Mutations in a nanobody designed against a DUF6883 protein

The target is a DUF6883 domain-containing protein from Imperialibacter.

Target sequence: MKVIVEKEKITRYLLNTDHPDGSSKAYFFIKHGFQVNHWKAFENALLAHFEQFQSSNAQEITPFGLKYILTGYIETPNGESVLIKSVWFKEKEANFLKLVTAYPY

Starting nanobody, numbered sequentially along its chain: QVQLQESGGGVVGPGGSLRLACAFSGRTSDISGIAWFRQTPGEERDFVAAIYLSSGSTSYGDFVEGRFTITRDNAKNTVNLQMNFLKPEDTADYYCAANLLDSGRGVEIYWGQGTQVTVSS

Folding the sequences together gives this model.
Amino acid sequence: MKVIVEKEKITRYLLNTDHPDGSSKAYFFIKHGFQVNHWKAFENALLAHFEQFQSSNAQEITPFGLKYILTGYIETPNGESVLIKSVWFKEKEANFLKLVTAYPY
Amino acid sequence: QVQLQESGGGVVGPGGSLRLACAFSGRTSDISGIAWFRQTPGEERDFVAAIYLSSGSTSYGDFVEGRFTITRDNAKNTVNLQMNFLKPEDTADYYCAANLLDSGRGVEIYWGQGTQVTVSS
């Protein structure tokens, strides 16, 4: 099963300090060294976080598919491991799972 | 933040046809899929059909057996359910639902108020 973090989720929301709903999340991740012009580093950190903590997830069945909530550390460019929650969704019948959001825990 | 309005329900004889429409408005950019469900009193909602908006993929409940077709009209922000060869057991309230993958709110499902379909002899 493929795990996807969309570029636009990173650049338009998670690292976008001007986003009306997400600026506090963006400030947190930027404080720990993530940069919008190096969005691939954040993508890779989120994918590694998923791989490491997927077995400890909380699953929720919904009419449209499965919601996964992971609590676990993400490795940051500043060399710190910080605790986050991440939300992922697998649409019914899809063979991929994609990031919905992430935030400090 | 997303509004859904169903239309097109009514009374029809066995073997007849109806076309349901689900109009969606509001913050529609985060909608990942639109689905139809149906419910009879005292029972759980049954999955009827879904269309996933980015891929155009569709899926149907087993009881549909090729009789229904779900389609999207991008120009009107509507999803339609064409229902053919209707049977008395298709009698139910039909609900439109939208699945949102919202960066701020997470995964959310919005439901319409329903439209009644009655198939009677």

Every structure and outcome described here is a computational prediction, and none comes from an experiment.

The first design carries S55Y/R105E/V107M. In the starting nanobody, S55 in CDR2 and R105 in CDR3 make no steady contact, while V107 in CDR3 lies against target K67, F89 and V100. The design ranks better and becomes the parent sequence. Y55 hydrogen-bonds to target E6 and rests on F96, E105 meets target Y103, and M107 touches target T62 and F89. Binder Y52 also gains a hydrogen bond to the target's K92 backbone, although binder S103 loses several contacts. Filling unused surface may help, but the credit cannot yet be divided.

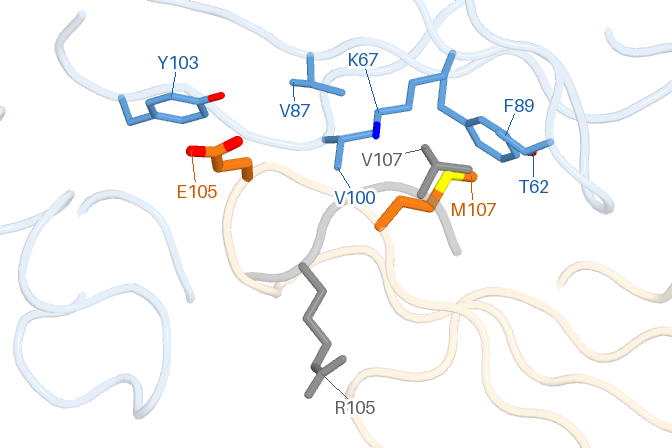
V107M and R105E near target T62, K67, F89, V100 and Y103, with old side chains in gray, new ones in orange and target residues in blue. In every panel, a dashed line is a polar contact in that particular model; the text follows the consensus of the predictions, so the two can differ.

Next comes Y52S/N99D/S103I. Y52 in CDR2 hydrogen-bonds to the backbone of target F64 and K92 and packs against F64 and E91. In CDR3, N99 touches target F64, and S103 grazes target Y13 and D21. This combination is predicted to be severely damaging. No reliable complex emerges. Losing the tyrosine and placing a charge beside F64 are both plausible causes.

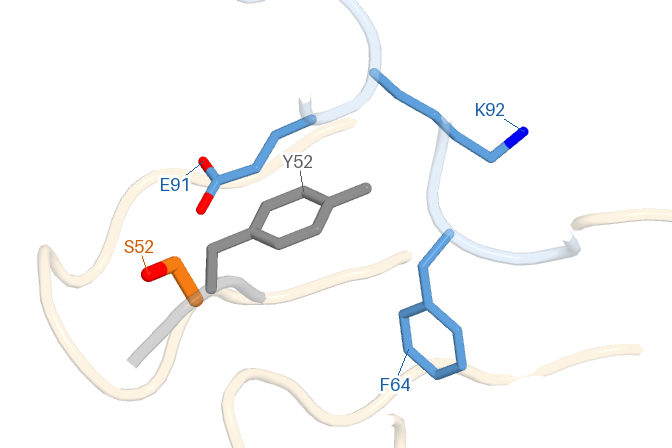
Y52S laid onto the earlier design's pose, with target F64, E91 and K92.

N99W changes only the asparagine that touches target F64. It ranks far worse, and the model cannot place the nanobody with confidence. Binder A35, Y52, A97 and I109 already surround F64, so there is probably no room for an indole ring.

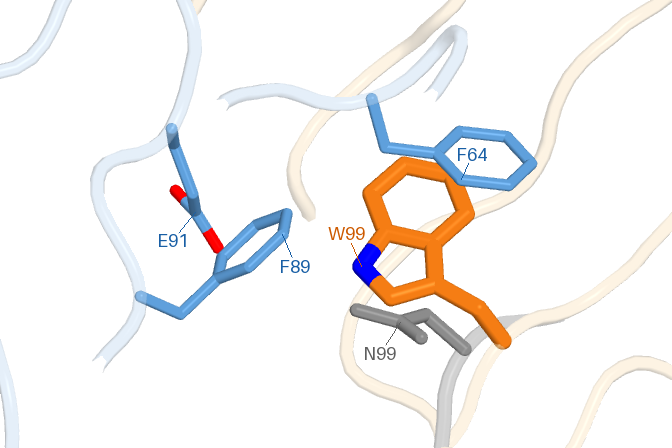
N99W with target F64, F89 and E91.

M107V restores the original valine in place of the methionine touching target T62 and F89. The reversion is expected to reduce affinity sharply. Valine contacts target K67 and F89 but misses T62, and binder Y52 loses its bond to the K92 backbone. The longer, flexible methionine seems to fit this strand surface better, and probably contributed to the first gain.

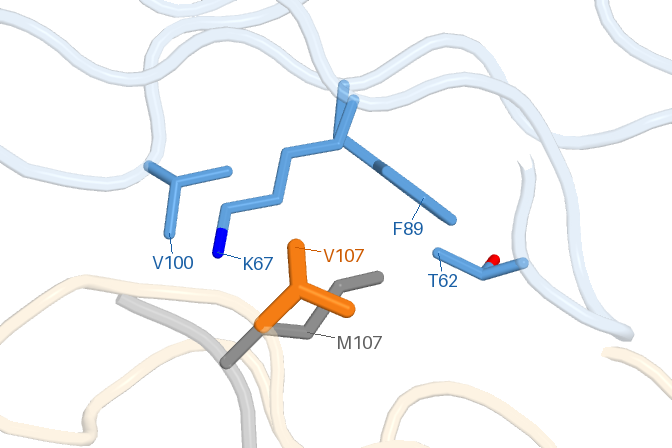
M107V with target T62, K67, F89 and V100.

S54V replaces a CDR2 serine that only brushes target K98. The design underperforms badly in silico. Valine barely reaches target E6, and the bond from binder Y52 to the K92 backbone disappears. A branched side chain may distort CDR2, though such faint contacts explain little.

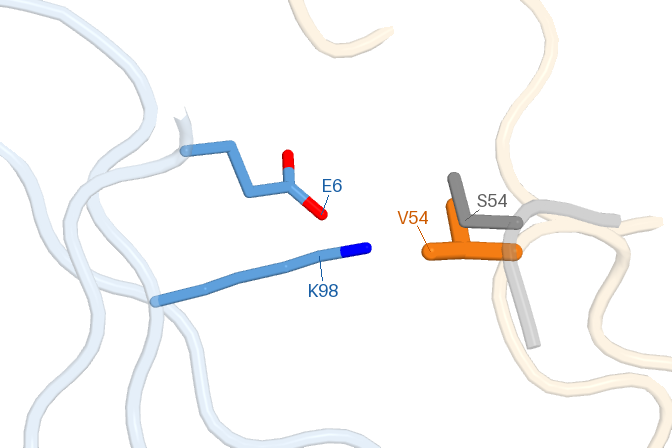
S54V with target E6 and K98.

L101M alters a CDR3 leucine that rests on target V100. This mutation is expected to enhance affinity greatly, and it enters the parent sequence. Methionine reaches target F89 as well as V100. Its unbranched chain probably settles more fully into this hydrophobic patch, outweighing the contacts lost between binder G104 and target K25 and between binder E105 and target Y103.

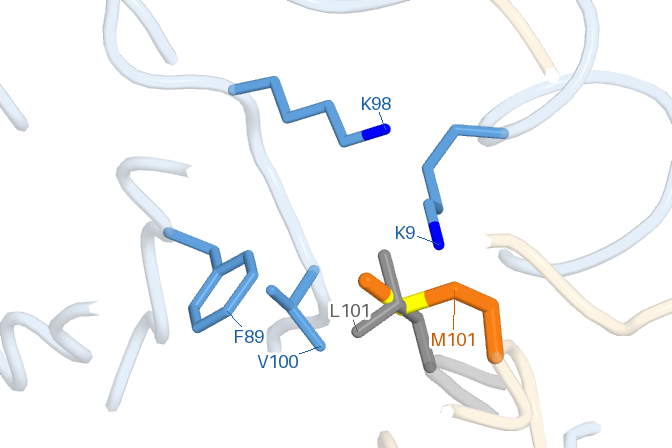
L101M with target K9, F89, K98 and V100.

Y52W exchanges the tyrosine that now both packs against target F64, E91 and K92 and bonds to the F64 and K92 backbone. It ranks much worse than the parent sequence. Tryptophan stays against E91 and K92 but loses F64 and both hydrogen bonds, while binder Y55 releases target E6. A larger aromatic ring apparently cannot stand in for a well-placed hydroxyl.

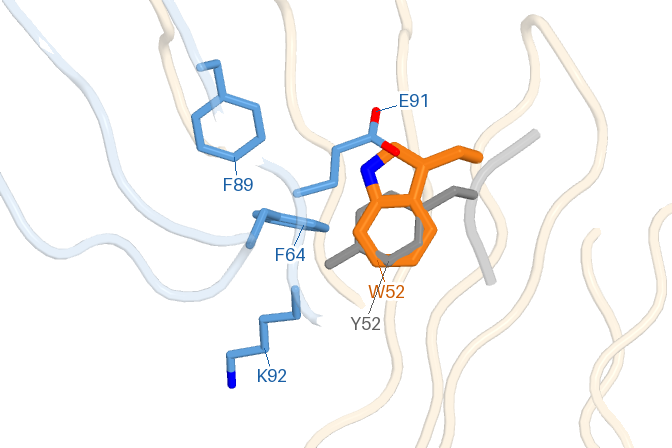
Y52W with target F64, F89, E91 and K92.

Y52L puts an aliphatic residue at the same site on the target's F64 and K92 loops. The predicted damage is again large. Leucine packs against F64 and E91 without the backbone bonds, and binder F47, Y55 and S59 lose contacts with target K92, E6 and E93, respectively. Tyrosine's combination of ring and hydroxyl seems to anchor this whole side of the interface.

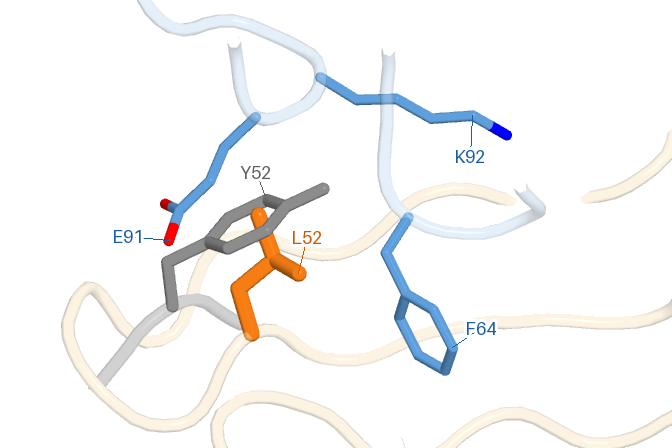
Y52L with target F64, E91 and K92.

D102S replaces a CDR3 aspartate that forms a salt bridge with target K9 and touches Y13, both helical residues. Affinity is expected to fall steeply. Serine makes only a backbone hydrogen bond to K9. Binder R27 also loses its salt bridge with target D21, and binder Y52 and Y55 each lose a hydrogen bond. The aspartate may help position the nanobody as a whole.

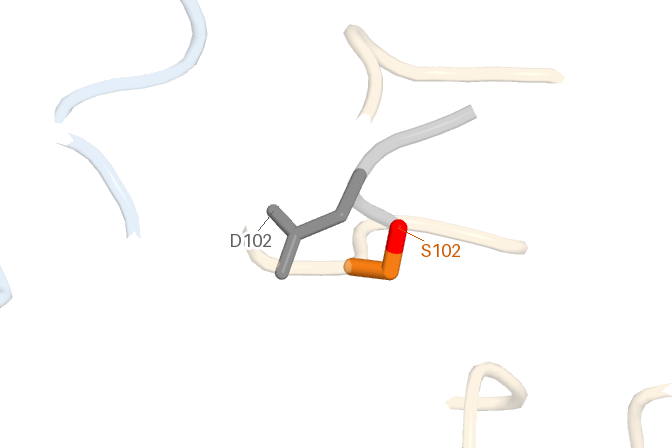
D102S with the old binder laid onto the new pose, where no target residue is close enough to be drawn.

S103D changes the adjacent serine, which lightly touches target D21. This design ranks far below the parent sequence. The new aspartate lies against target H19, while the salt bridge from binder R27 to D21 and hydrogen bonds from binder Y52 and S59 are lost. Repulsion between the added carboxylate and D21 is a likely reason.

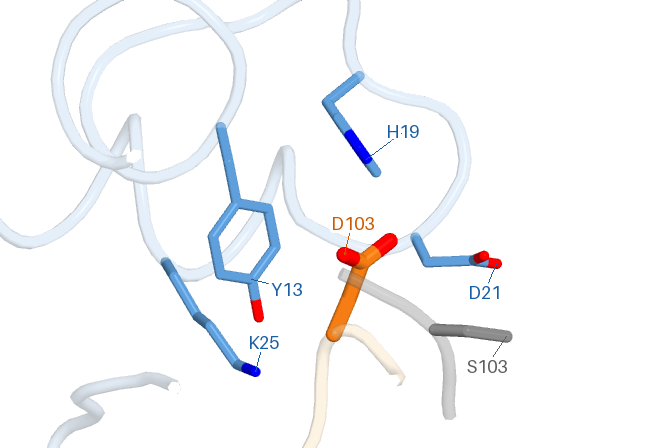
S103D with target Y13, H19, D21 and K25.

E105T shortens a CDR3 glutamate that skims target K25, T101 and Y103. It underperforms by a wide margin in silico. Threonine packs against target Y103, but binder M107 leaves target K67 and binder D30 approaches the like-charged target D21. The glutamate's charge may be useful near K25, although the contacts do not establish this.

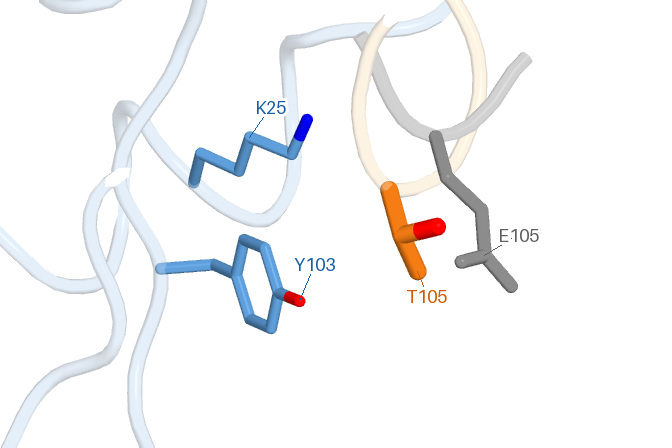
E105T with target K25 and Y103.

D102W substitutes a large aromatic residue for the aspartate that engages target K9 and Y13. The change is predicted to be strongly damaging. Tryptophan spreads across target E8, K9, R12, Y13 and H19 but cannot form the salt bridge. Broad contact with this largely polar surface appears to be a poor exchange for a specific ion pair.

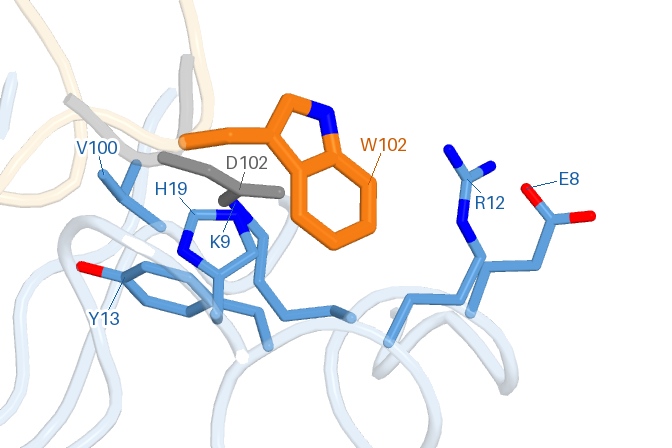
D102W with target E8, K9, R12, Y13, H19 and V100.

G104E adds a side chain to a CDR3 glycine in marginal contact with target D21 and K25. The design outperforms the parent sequence in silico and replaces it. E104 makes a backbone hydrogen bond to target K25, and binder S103 makes one to target Y13, while binder Y55 loses its bond to target E6. Glycine also bonds to K25 in some poorer designs, so that contact alone is not the explanation. Glutamate may steady the loop or complement the lysine's charge, though no salt bridge appears.

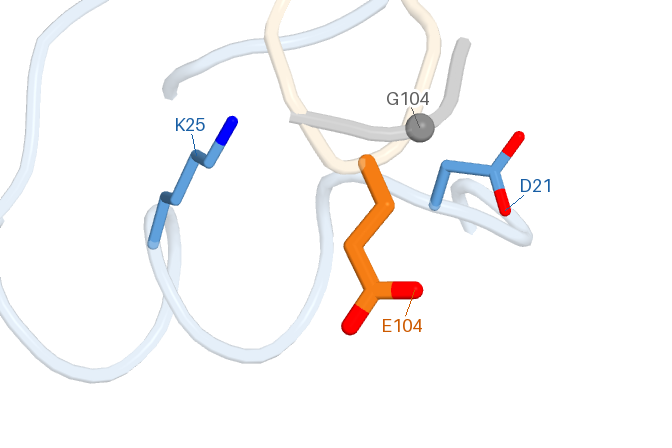
G104E with target D21 and K25.

Y52W/E104H/M107D changes the tyrosine spanning target F64, E91 and K92, the glutamate bonded to target K25, and the methionine now lying on target K67, F89 and V100. The result ranks far worse. No dependable binding arrangement is found. Y52W was already unfavorable alone, and a carboxylate against F89 and V100 probably adds to the cost, but the effect of E104H cannot be separated.

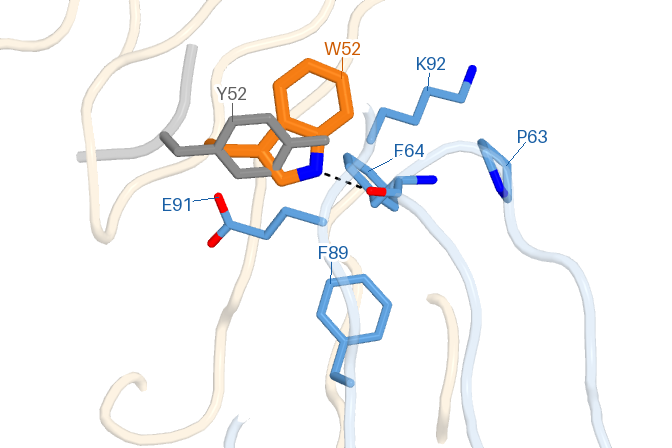
Y52W with target P63, F64, F89, E91 and K92.

D102E lengthens the aspartate at target K9 and Y13 by one methylene group. It is expected to reduce affinity substantially. Glutamate keeps both the salt bridge and the Y13 contact, and adds a hydrogen bond to target H19, so the contacts do not account for the decline. Taken with the serine and tryptophan results, this suggests that the site needs aspartate's short reach as well as its charge.

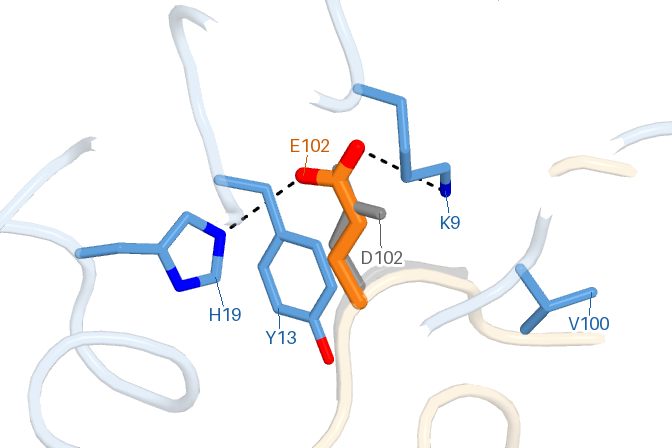
D102E with target K9, Y13, H19 and V100.

In I34T/N99T/G106I, the CDR1 isoleucine grazes target F64, the asparagine packs against it, and the CDR3 glycine passes close to target Y13, K25, V100 and T101. The design underperforms heavily in silico. Its placement on the target is uncertain. The mutations may disturb the pocket around F64 or crowd the CDR3 turn, but none can be singled out.

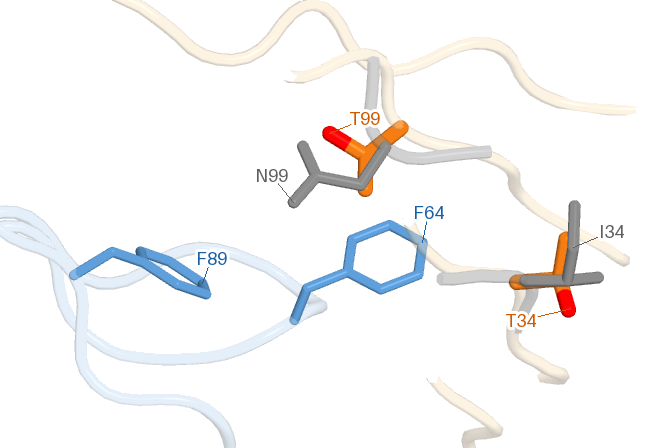
N99T and I34T with target F64 and F89.

The best design carries S55Y/L101M/G104E/R105E/V107M. It ranks far better than the starting nanobody, and its interface is predicted with confidence.

Final sequence: QVQLQESGGGVVGPGGSLRLACAFSGRTSDISGIAWFRQTPGEERDFVAAIYLSYGSTSYGDFVEGRFTITRDNAKNTVNLQMNFLKPEDTADYYCAANLMDSEEGMEIYWGQGTQVTVSS

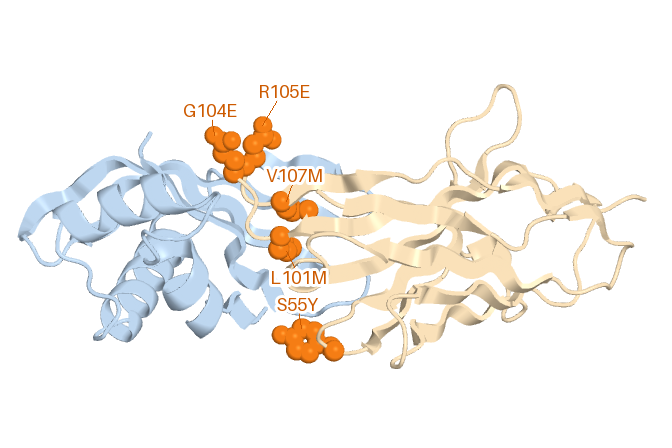
The final complex, with the target in pale blue, the binder in pale orange and side chains that differ from the start as orange spheres.

The predictions favor a binder that encloses the target's P63 and F64, using A35, F37, A97, N99, I109 and W111. They favor tyrosine at binder position 52, where it can both pack and bond to the target backbone, and flexible methionines at 101 and 107 over target F89 and V100. On the polar side, they favor aspartate at 102 against target K9, small serines at 54 and 103, and glutamates at 104 and 105 near target K25. Binder R27, F47, Y55 and S59 complete the rim at target D21, K92, F96 and E93, respectively. The changes to avoid are added bulk at binder position 99, branching at 54 or 107, an acid at 103, and replacement of Y52 or D102, even by a close chemical relative or a residue that makes more contacts.